The target is the YdhG-like domain-containing protein from Alphaproteobacteria.

Target sequence: MSEPKTKPTDASVEDFLASVEPARRREEARTVCALMQAVTGDAPVMWGPSIVGFGRYTYVNGTNKPADWPRIGFSPRKAALTLYIMPGFQTQAALLDRLGPHTTSVSCLYIKRLDQVDMEALRALCEWSFEEMKRRYP

Starting binder, a minibinder: SDRFFEEAEDFLQFMLEEIEDEDDEDAKEFKEFAEKFMALLETKSEEAFEAIKNYLAQHDNEYFDWARDFFRLAEIQEQ

Backbone model:
Amino acid sequence: MSEPKTKPTDASVEDFLASVEPARRREEARTVCALMQAVTGDAPVMWGPSIVGFGRYTYVNGTNKPADWPRIGFSPRKAALTLYIMPGFQTQAALLDRLGPHTTSVSCLYIKRLDQVDMEALRALCEWSFEEMKRRYP
Amino acid sequence: SDRFFEEAEDFLQFMLEEIEDEDDEDAKEFKEFAEKFMALLETKSEEAFEAIKNYLAQHDNEYFDWARDFFRLAEIQEQ
């Protein structure tokens, strides 16, 4: 069985952010990175090739073995800036209604243009998400 | 569960709609995967899920990385 690619690495987050294209997505990635670092107080860590994660928790996977995931994180994918809001969105309709253009699936928040998003709503969502994950996984 | 397969279909449909593939061979490769496996997901079988996971493990571009992370998230949320 191959090990998952998405695990913490020693790769440079700054080198990764500098490599993001186009320039608009790169600036969006830097903005979200700074926001999540401010919200969490954690240093960013590369998880696999393209996820920037903050914090860590352990869950039991489908083969009944421990595995790790970041408490919150993002990936500046070409098609969409992807944010990982691990508690999901069921209780956060009010923040999502204020947020501006977005799409959600499972625990993913997809944003095409960050300059169209209410950054105070986004910050509040990230703060809630991080604190909720700390409550679920101390 | 049936919710998991519905979420996977929705994710693949989202990617098919959002990925631009005009000059991107990796995107074209991923779109062929997505189209082939949409029908397989409709069977809602564990065999379909395992076939998808095996295929994802054998491919290494940004779109397959995105899909692998999505399916890992879906497994996490099944707990």

Every structure and every effect on binding described here is computed, not measured.

## Round 1: Glu7→Lys

Problem: The parent sequence is, for now, the starting binder. Its Glu7, on helix 1, packs against the target's Val106. Is Glu7→Lys likely to hurt the interaction with the target?

Solution: Yes, it likely hurts it, so Glu7 stays. Lys7 still packs against Val106, so the contacts at this position don't explain the result. Elsewhere, the binder's Phe14 loses its packing on the target's Thr103, which may contribute.

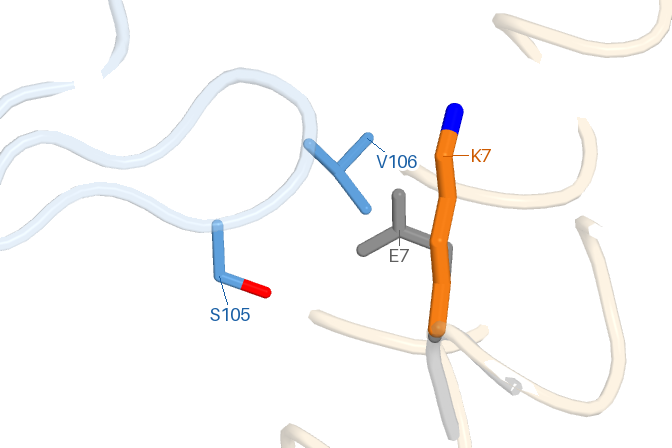
Glu7→Lys beside the target's Ser105 and Val106, with the old side chain in gray, the new one in orange and the target's residues in blue. Throughout, dashed lines are the polar contacts of just the one model drawn; a bond that most other predictions lack is treated as absent in the text.

## Round 2: Asp10→Lys

Problem: One turn further along helix 1, Asp10 has no steady contact with the target. Does Asp10→Lys improve binding, or is it a liability?

Solution: It improves predicted binding, and Lys10 joins the parent sequence. The new side chain hydrogen-bonds to the backbone of the target's Thr104. Lysine is longer than aspartate and carries the opposite charge, and the extra length probably helps it reach the target.

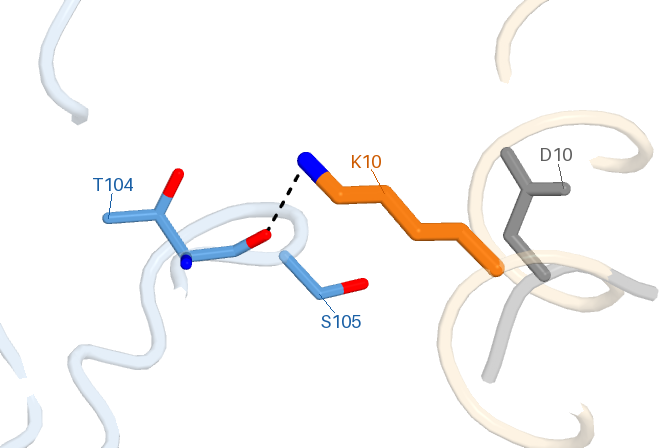
Asp10→Lys near the target's Thr104 and Ser105.

## Round 3: Asn54→Leu with Leu73→Ile

Problem: Asn54, on helix 3, has no steady contact with the target. Leu73, on helix 4, packs against the target's Trp69, Tyr84 and Met86. What would you expect the two edits together to do to the strength of binding, if anything?

Solution: Probably strengthen it, and the parent sequence takes both. Yet Leu54 still touches nothing steadily, and Ile73 packs on the same three residues. The contacts don't explain the gain, and the pair can't be separated. What we can say is that one greasy side chain replaces another at position 73, and the packing survives.

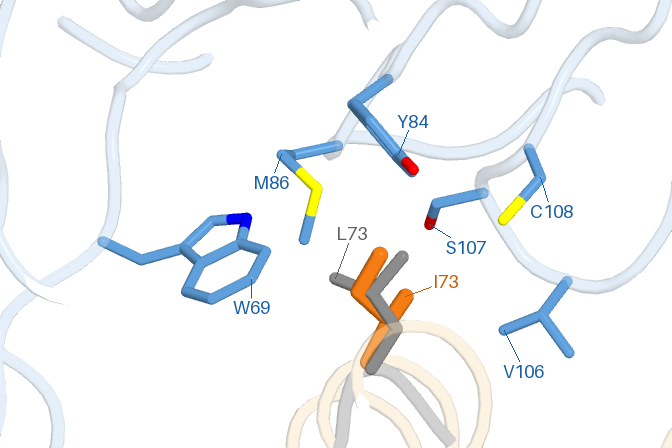
Leu73→Ile against the target's Trp69, Tyr84, Met86, Val106, Ser107 and Cys108.

## Round 4: Glu7→Leu with Phe70→Val

Problem: In the current parent sequence, Glu7 packs on the target's Val106, hydrogen-bonds to Ser105 through both backbone and side chain, and reaches the backbone of Val106. Phe70, on helix 4, packs on Ser105 and Val106. Does the double edit favour binding or disfavour it?

Solution: It disfavours it, by a wide margin in the predictions, and neither edit is kept. Leu7 keeps only the packing on Val106, while Val70 just brushes the target's Tyr110. A likely reason is that leucine cannot make the side-chain hydrogen bonds and valine is too small to replace phenylalanine's packing. The round doesn't say which edit costs more.

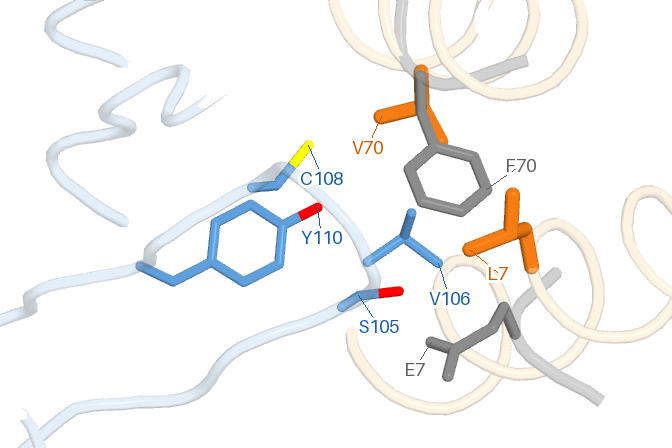
Glu7→Leu and Phe70→Val near the target's Ser105, Val106, Cys108 and Tyr110.

## Round 5: Glu62→Asp

Problem: Glu62, at the start of helix 4, only grazes the target's Arg77 and Lys78. Is Glu62→Asp, which keeps the charge but shortens the side chain, likely to hurt the interaction?

Solution: Yes, it likely hurts it, and Glu62 stays. This is puzzling, because Asp62 packs on both residues and gains a hydrogen bond to the backbone of Lys78. The local contacts don't account for the loss. One change elsewhere is that the binder's Glu7 gives up its hydrogen bond to the backbone of Val106.

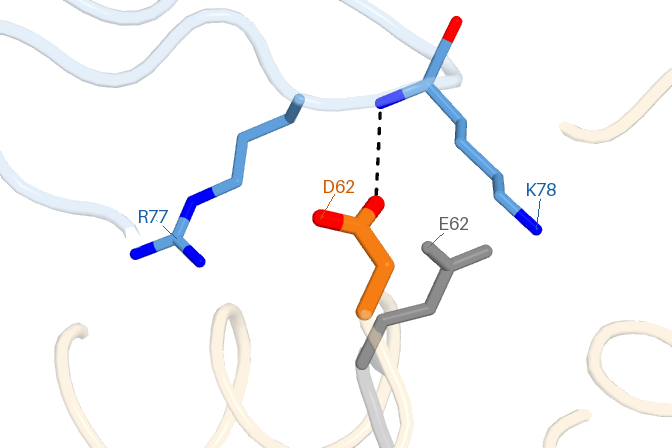
Glu62→Asp beside the target's Arg77 and Lys78.

## Round 6: Trp66→Met

Problem: Trp66, in helix 4, packs against the target's Arg77, Ala79, Ala80 and Tyr110. Does Trp66→Met improve binding, or is it a liability?

Solution: It improves binding, according to the predictions, and Met66 enters the parent sequence. It keeps Arg77, Ala79 and Tyr110 and gives up only Ala80. Nearby, the binder's Met15 now packs on Ala79, and Glu62 forms a salt bridge with Arg77. Perhaps the smaller side chain leaves room for these neighbours, though contacts to the target's Thr6 are lost.

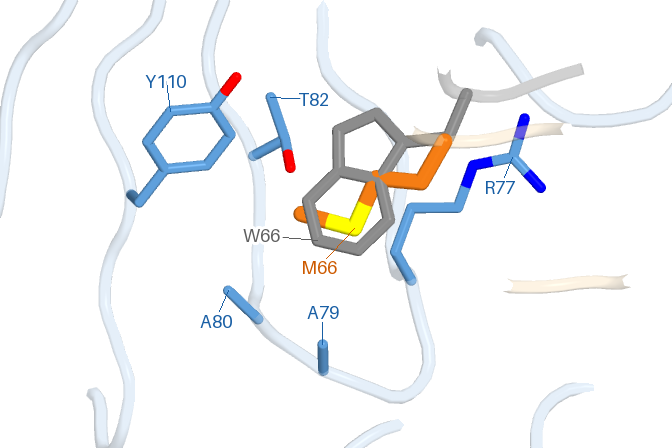
Trp66→Met among the target's Arg77, Ala79, Ala80, Thr82 and Tyr110.

## Round 7: Asp21→Glu with Ile76→Leu

Problem: Asp21, in a loop, barely meets the target's Lys78. Ile76, on helix 4, packs on the target's Tyr59 and Trp69. What would you expect this pair to do to the strength of binding, if anything?

Solution: Probably nothing, and the parent sequence stands. Glu21 has no steady contact, and Leu76 packs on the same two aromatic residues. Isoleucine and leucine are equally greasy and the same size, which probably explains why the packing holds.

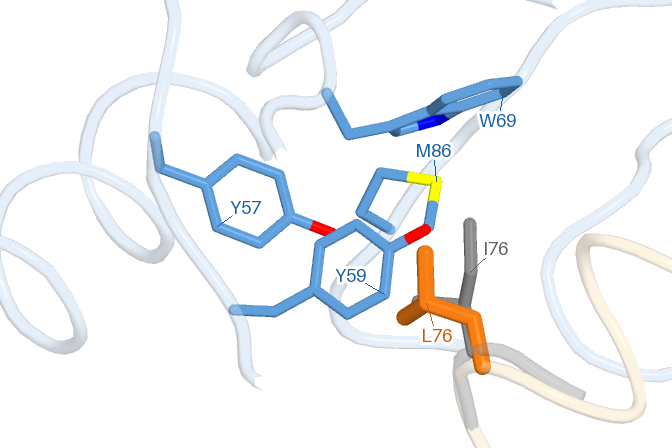
Ile76→Leu near the target's Tyr57, Tyr59, Trp69 and Met86.

## Round 8: Ala74→Val

Problem: Ala74, on helix 4, lightly touches the target's Val106. Does Ala74→Val favour binding or disfavour it?

Solution: Neither, it seems from the predictions, and Ala74 stays for now. Val74 touches Val106 just as lightly. Around it, the binder's Asp69 and Arg72 gain hydrogen bonds to Thr6, while Glu62 loses its salt bridge with Arg77. These changes may roughly cancel.

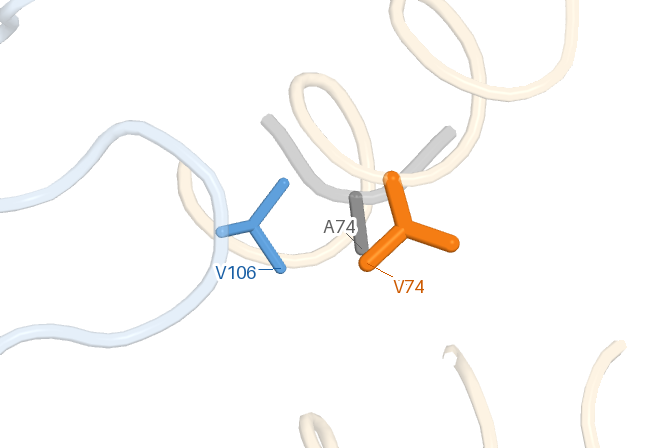
Ala74→Val facing the target's Val106.

## Round 9: Arg72→His with Ala74→Val

Problem: The valine returns, now with a partner. Arg72, on helix 4, packs on the target's Pro4 and Trp69 and hydrogen-bonds to Thr6, while Ala74 makes its same light contact with Val106. Is the pair likely to hurt the interaction?

Solution: No, it should actually help, and both edits join the parent sequence. His72 keeps only the packing on Trp69, and Val74 changes nothing at its own position. Since Ala74→Val alone is predicted neutral on this same parent, the gain points to His72, or to the two together. Arginine's length and full charge may simply not be needed here.

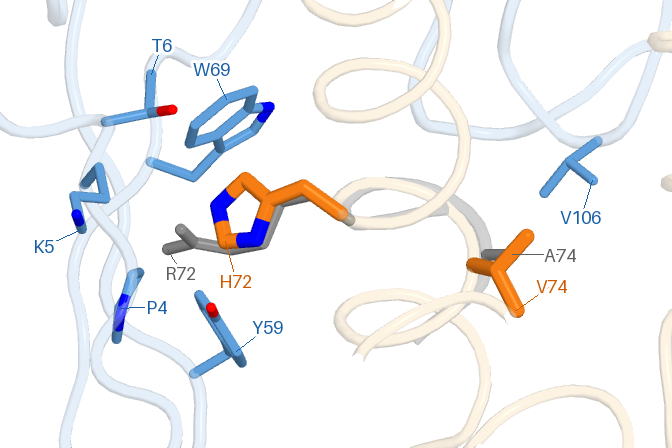
Arg72→His and Ala74→Val near the target's Pro4, Lys5, Thr6, Tyr59, Trp69 and Val106.

## Round 10: Glu62→Asp with Asp69→Tyr

Problem: Glu62 now forms a salt bridge with the target's Arg77 and also contacts Lys78. Asp69, on helix 4, forms its own salt bridge with Arg77 and packs on Ile51. Does editing both improve binding, or is it a liability?

Solution: It's a liability, and a large one by prediction; the parent sequence is unchanged. Asp62 keeps its salt bridge, but Tyr69 packs instead on Thr6, Ile51, Trp69, Pro70 and Tyr84, and the whole binder shifts on the target. Tyrosine is bulky and uncharged, so it probably cannot replace aspartate opposite Arg77.

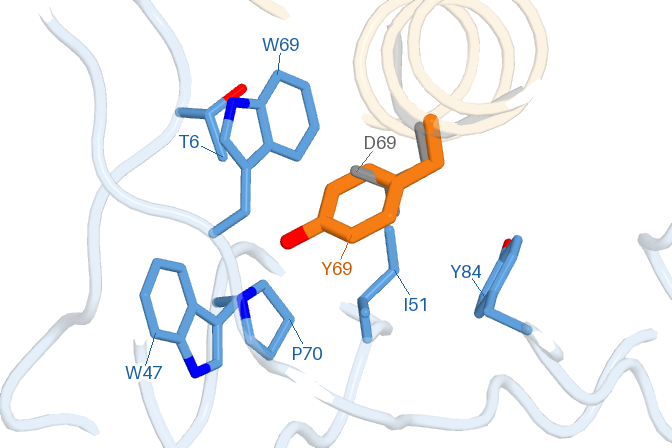
Asp69→Tyr near the target's Thr6, Trp47, Ile51, Trp69, Pro70 and Tyr84, with the old binder laid onto the new pose.

## Round 11: Glu7→Ile with Tyr63→Phe

Problem: Glu7 packs on the target's Val106, and its backbone hydrogen-bonds to Ser105. Tyr63, on helix 4, packs on Lys78 and hydrogen-bonds to it. What would you expect the two edits to do to the strength of binding, if anything?

Solution: Probably weaken it, so both original residues stay. Ile7 keeps Val106 but not the bond to Ser105. Phe63 still packs on Lys78 but lacks tyrosine's hydroxyl, which likely explains the missing hydrogen bond. How the loss divides between the edits is unknown.

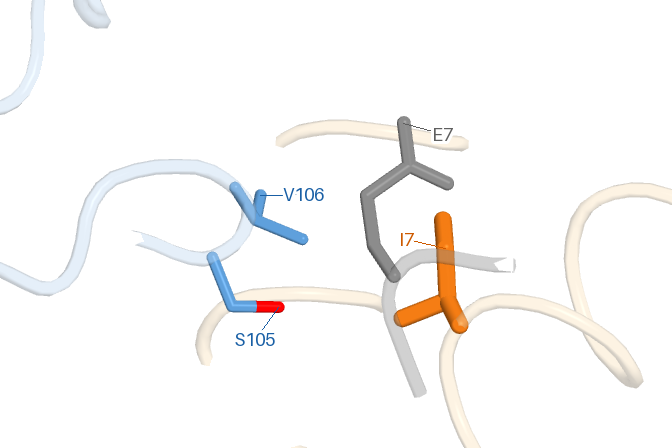
Glu7→Ile beside the target's Ser105 and Val106.

## Round 12: Asp2→Asn with Gln79→Asn

Problem: Both residues sit in loops near the binder's ends. Asp2 has no steady contact, and Gln79 packs on the target's Asn61. Does the pair favour binding or disfavour it?

Solution: Neither, it seems from the predictions, and the parent sequence stays put. Asn2 is still free of the target, and the shorter Asn79 merely grazes Val60. The contact with Asn61 is probably worth little.

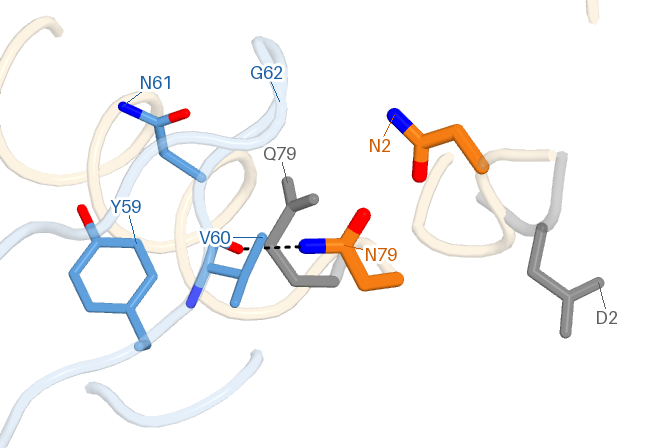
Gln79→Asn and Asp2→Asn, with the target's Tyr59, Val60, Asn61 and Gly62.

## Round 13: Phe14→Gln with Gln79→Val

Problem: Phe14, on helix 1, packs on the target's Ala80, Thr103 and Tyr110. Gln79 packs on Asn61. Is this pair likely to hurt the interaction?

Solution: Yes, it likely hurts it badly, and neither edit is kept. Gln14 trades all that packing for one hydrogen bond to the backbone of Thr104, while Val79 moves onto Val106. Lys10 also loses its hydrogen bond to Thr104. Replacing a large aromatic side chain with a polar one is the likelier culprit, though the pair isn't separated.

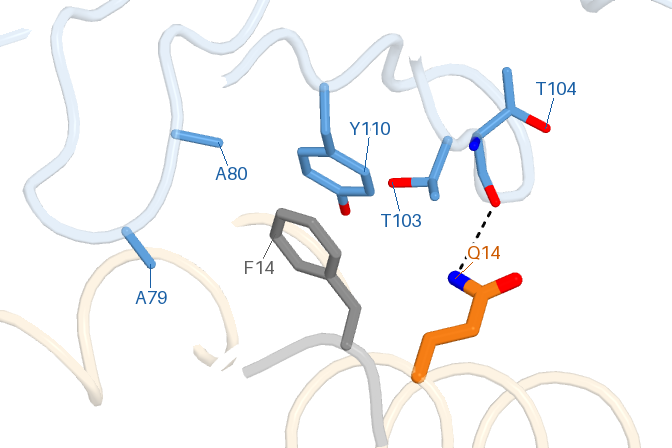
Phe14→Gln among the target's Ala79, Ala80, Thr103, Thr104 and Tyr110.

## Round 14: Lys53→Arg with Ile73→Glu

Problem: Lys53, on helix 3, has no steady contact. Ile73 now packs on the target's Trp69, Tyr84, Met86, Val106, Ser107 and Cys108. Does the pair improve binding, or is it a liability?

Solution: It's a liability, and a heavy one in the predictions, so Ile73 remains. Arg53 still touches nothing steadily. Glu73 gains hydrogen bonds to Ser105 and to the backbone of Val106, Ser107 and Cys108, but loses Trp69, Tyr84 and Met86. A charge placed among greasy side chains probably costs more than those bonds return.

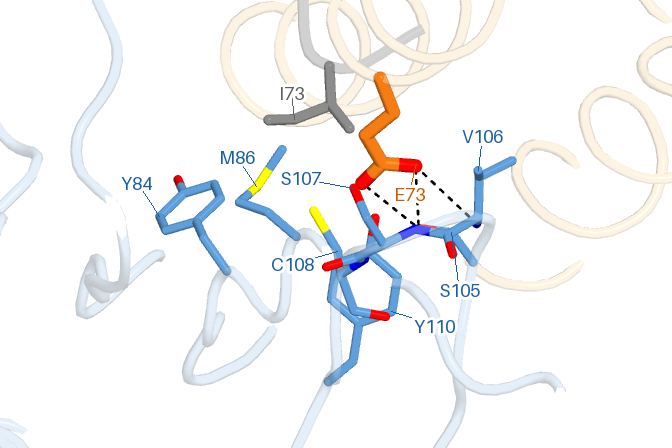
Ile73→Glu near the target's Tyr84, Met86, Ser105, Val106, Ser107, Cys108 and Tyr110.

## Round 15: Phe4→Trp with Asp65→Thr

Problem: Phe4, in the loop before helix 1, packs on the target's Val106. Asp65, on helix 4, barely reaches Arg77. What would you expect the two edits to do to the strength of binding, if anything?

Solution: Probably weaken it a great deal, and the parent sequence keeps both residues. Trp4 has no steady contact, and Thr65 only skims Pro49, Ser50 and Arg77. Tryptophan's larger size may not fit where phenylalanine does, but with two edits at once that stays tentative.

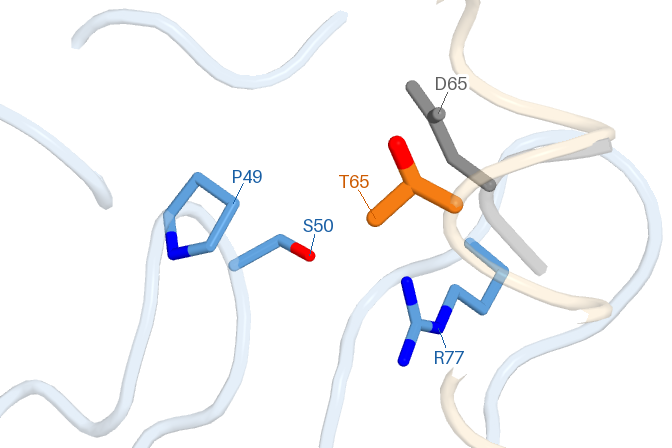
Asp65→Thr near the target's Pro49, Ser50 and Arg77.

## Round 16: His72→Asn

Problem: His72 packs on the target's Trp69. Does His72→Asn favour binding or disfavour it?

Solution: Neither, it seems from the predictions, and His72 stays. Asn72 only brushes Thr6 and Trp69. Both side chains are smaller than the original arginine, and this position probably tolerates either.

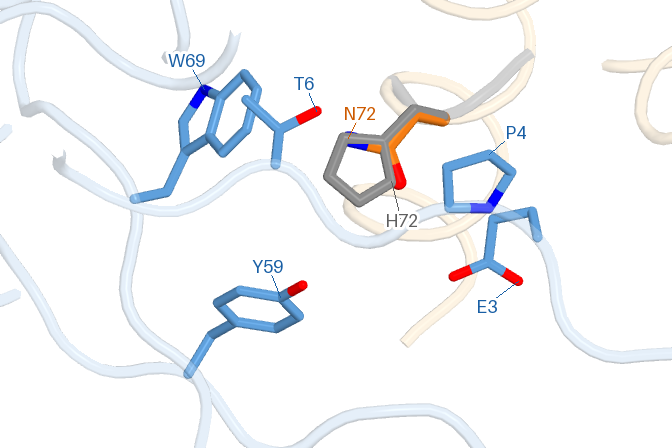
His72→Asn near the target's Glu3, Pro4, Thr6, Tyr59 and Trp69.

## The best design

The best design is the parent sequence left by round 9. It carries Lys10, Leu54, Met66, His72, Ile73 and Val74, and is predicted to bind far better than the starting binder.

Final binder: SDRFFEEAEKFLQFMLEEIEDEDDEDAKEFKEFAEKFMALLETKSEEAFEAIKLYLAQHDNEYFDMARDFFHIVEIQEQ

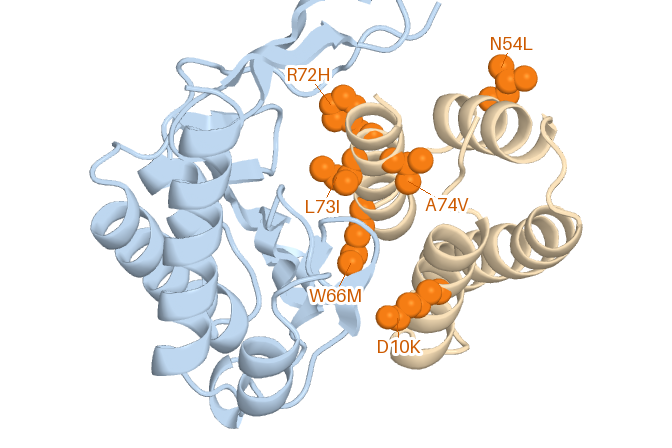
The whole final complex, with the target in pale blue, the binder in pale orange and the side chains that differ from the start as orange spheres.

## What this target wants from a binder

The predictions favor a greasy core on helix 4. Position 73 suits a branched, greasy residue facing the target's Trp69, Tyr84 and Met86, and a charge there is best avoided. Position 76 accepts isoleucine or leucine, and position 66 prefers methionine to tryptophan. Phenylalanine looks worth keeping at 4, 14 and 70, although each was changed only alongside another edit.

Around that core, charge and polarity matter. Glu62 and Asp69 both pair with the target's Arg77. Shortening Glu62 is predicted to hurt even alone, while the case against tyrosine at 69 comes from a double edit. Glu7 has no successful replacement: lysine fails alone, and leucine and isoleucine fail in pairs. Lys10 is a clear predicted gain, reaching the backbone of Thr104.

Positions 72, 74 and 79 look more forgiving. Histidine and asparagine are predicted to be equivalent at 72, valine matches alanine at 74, and asparagine does no visible harm at 79. The predictions favor spending new edits there before disturbing the core.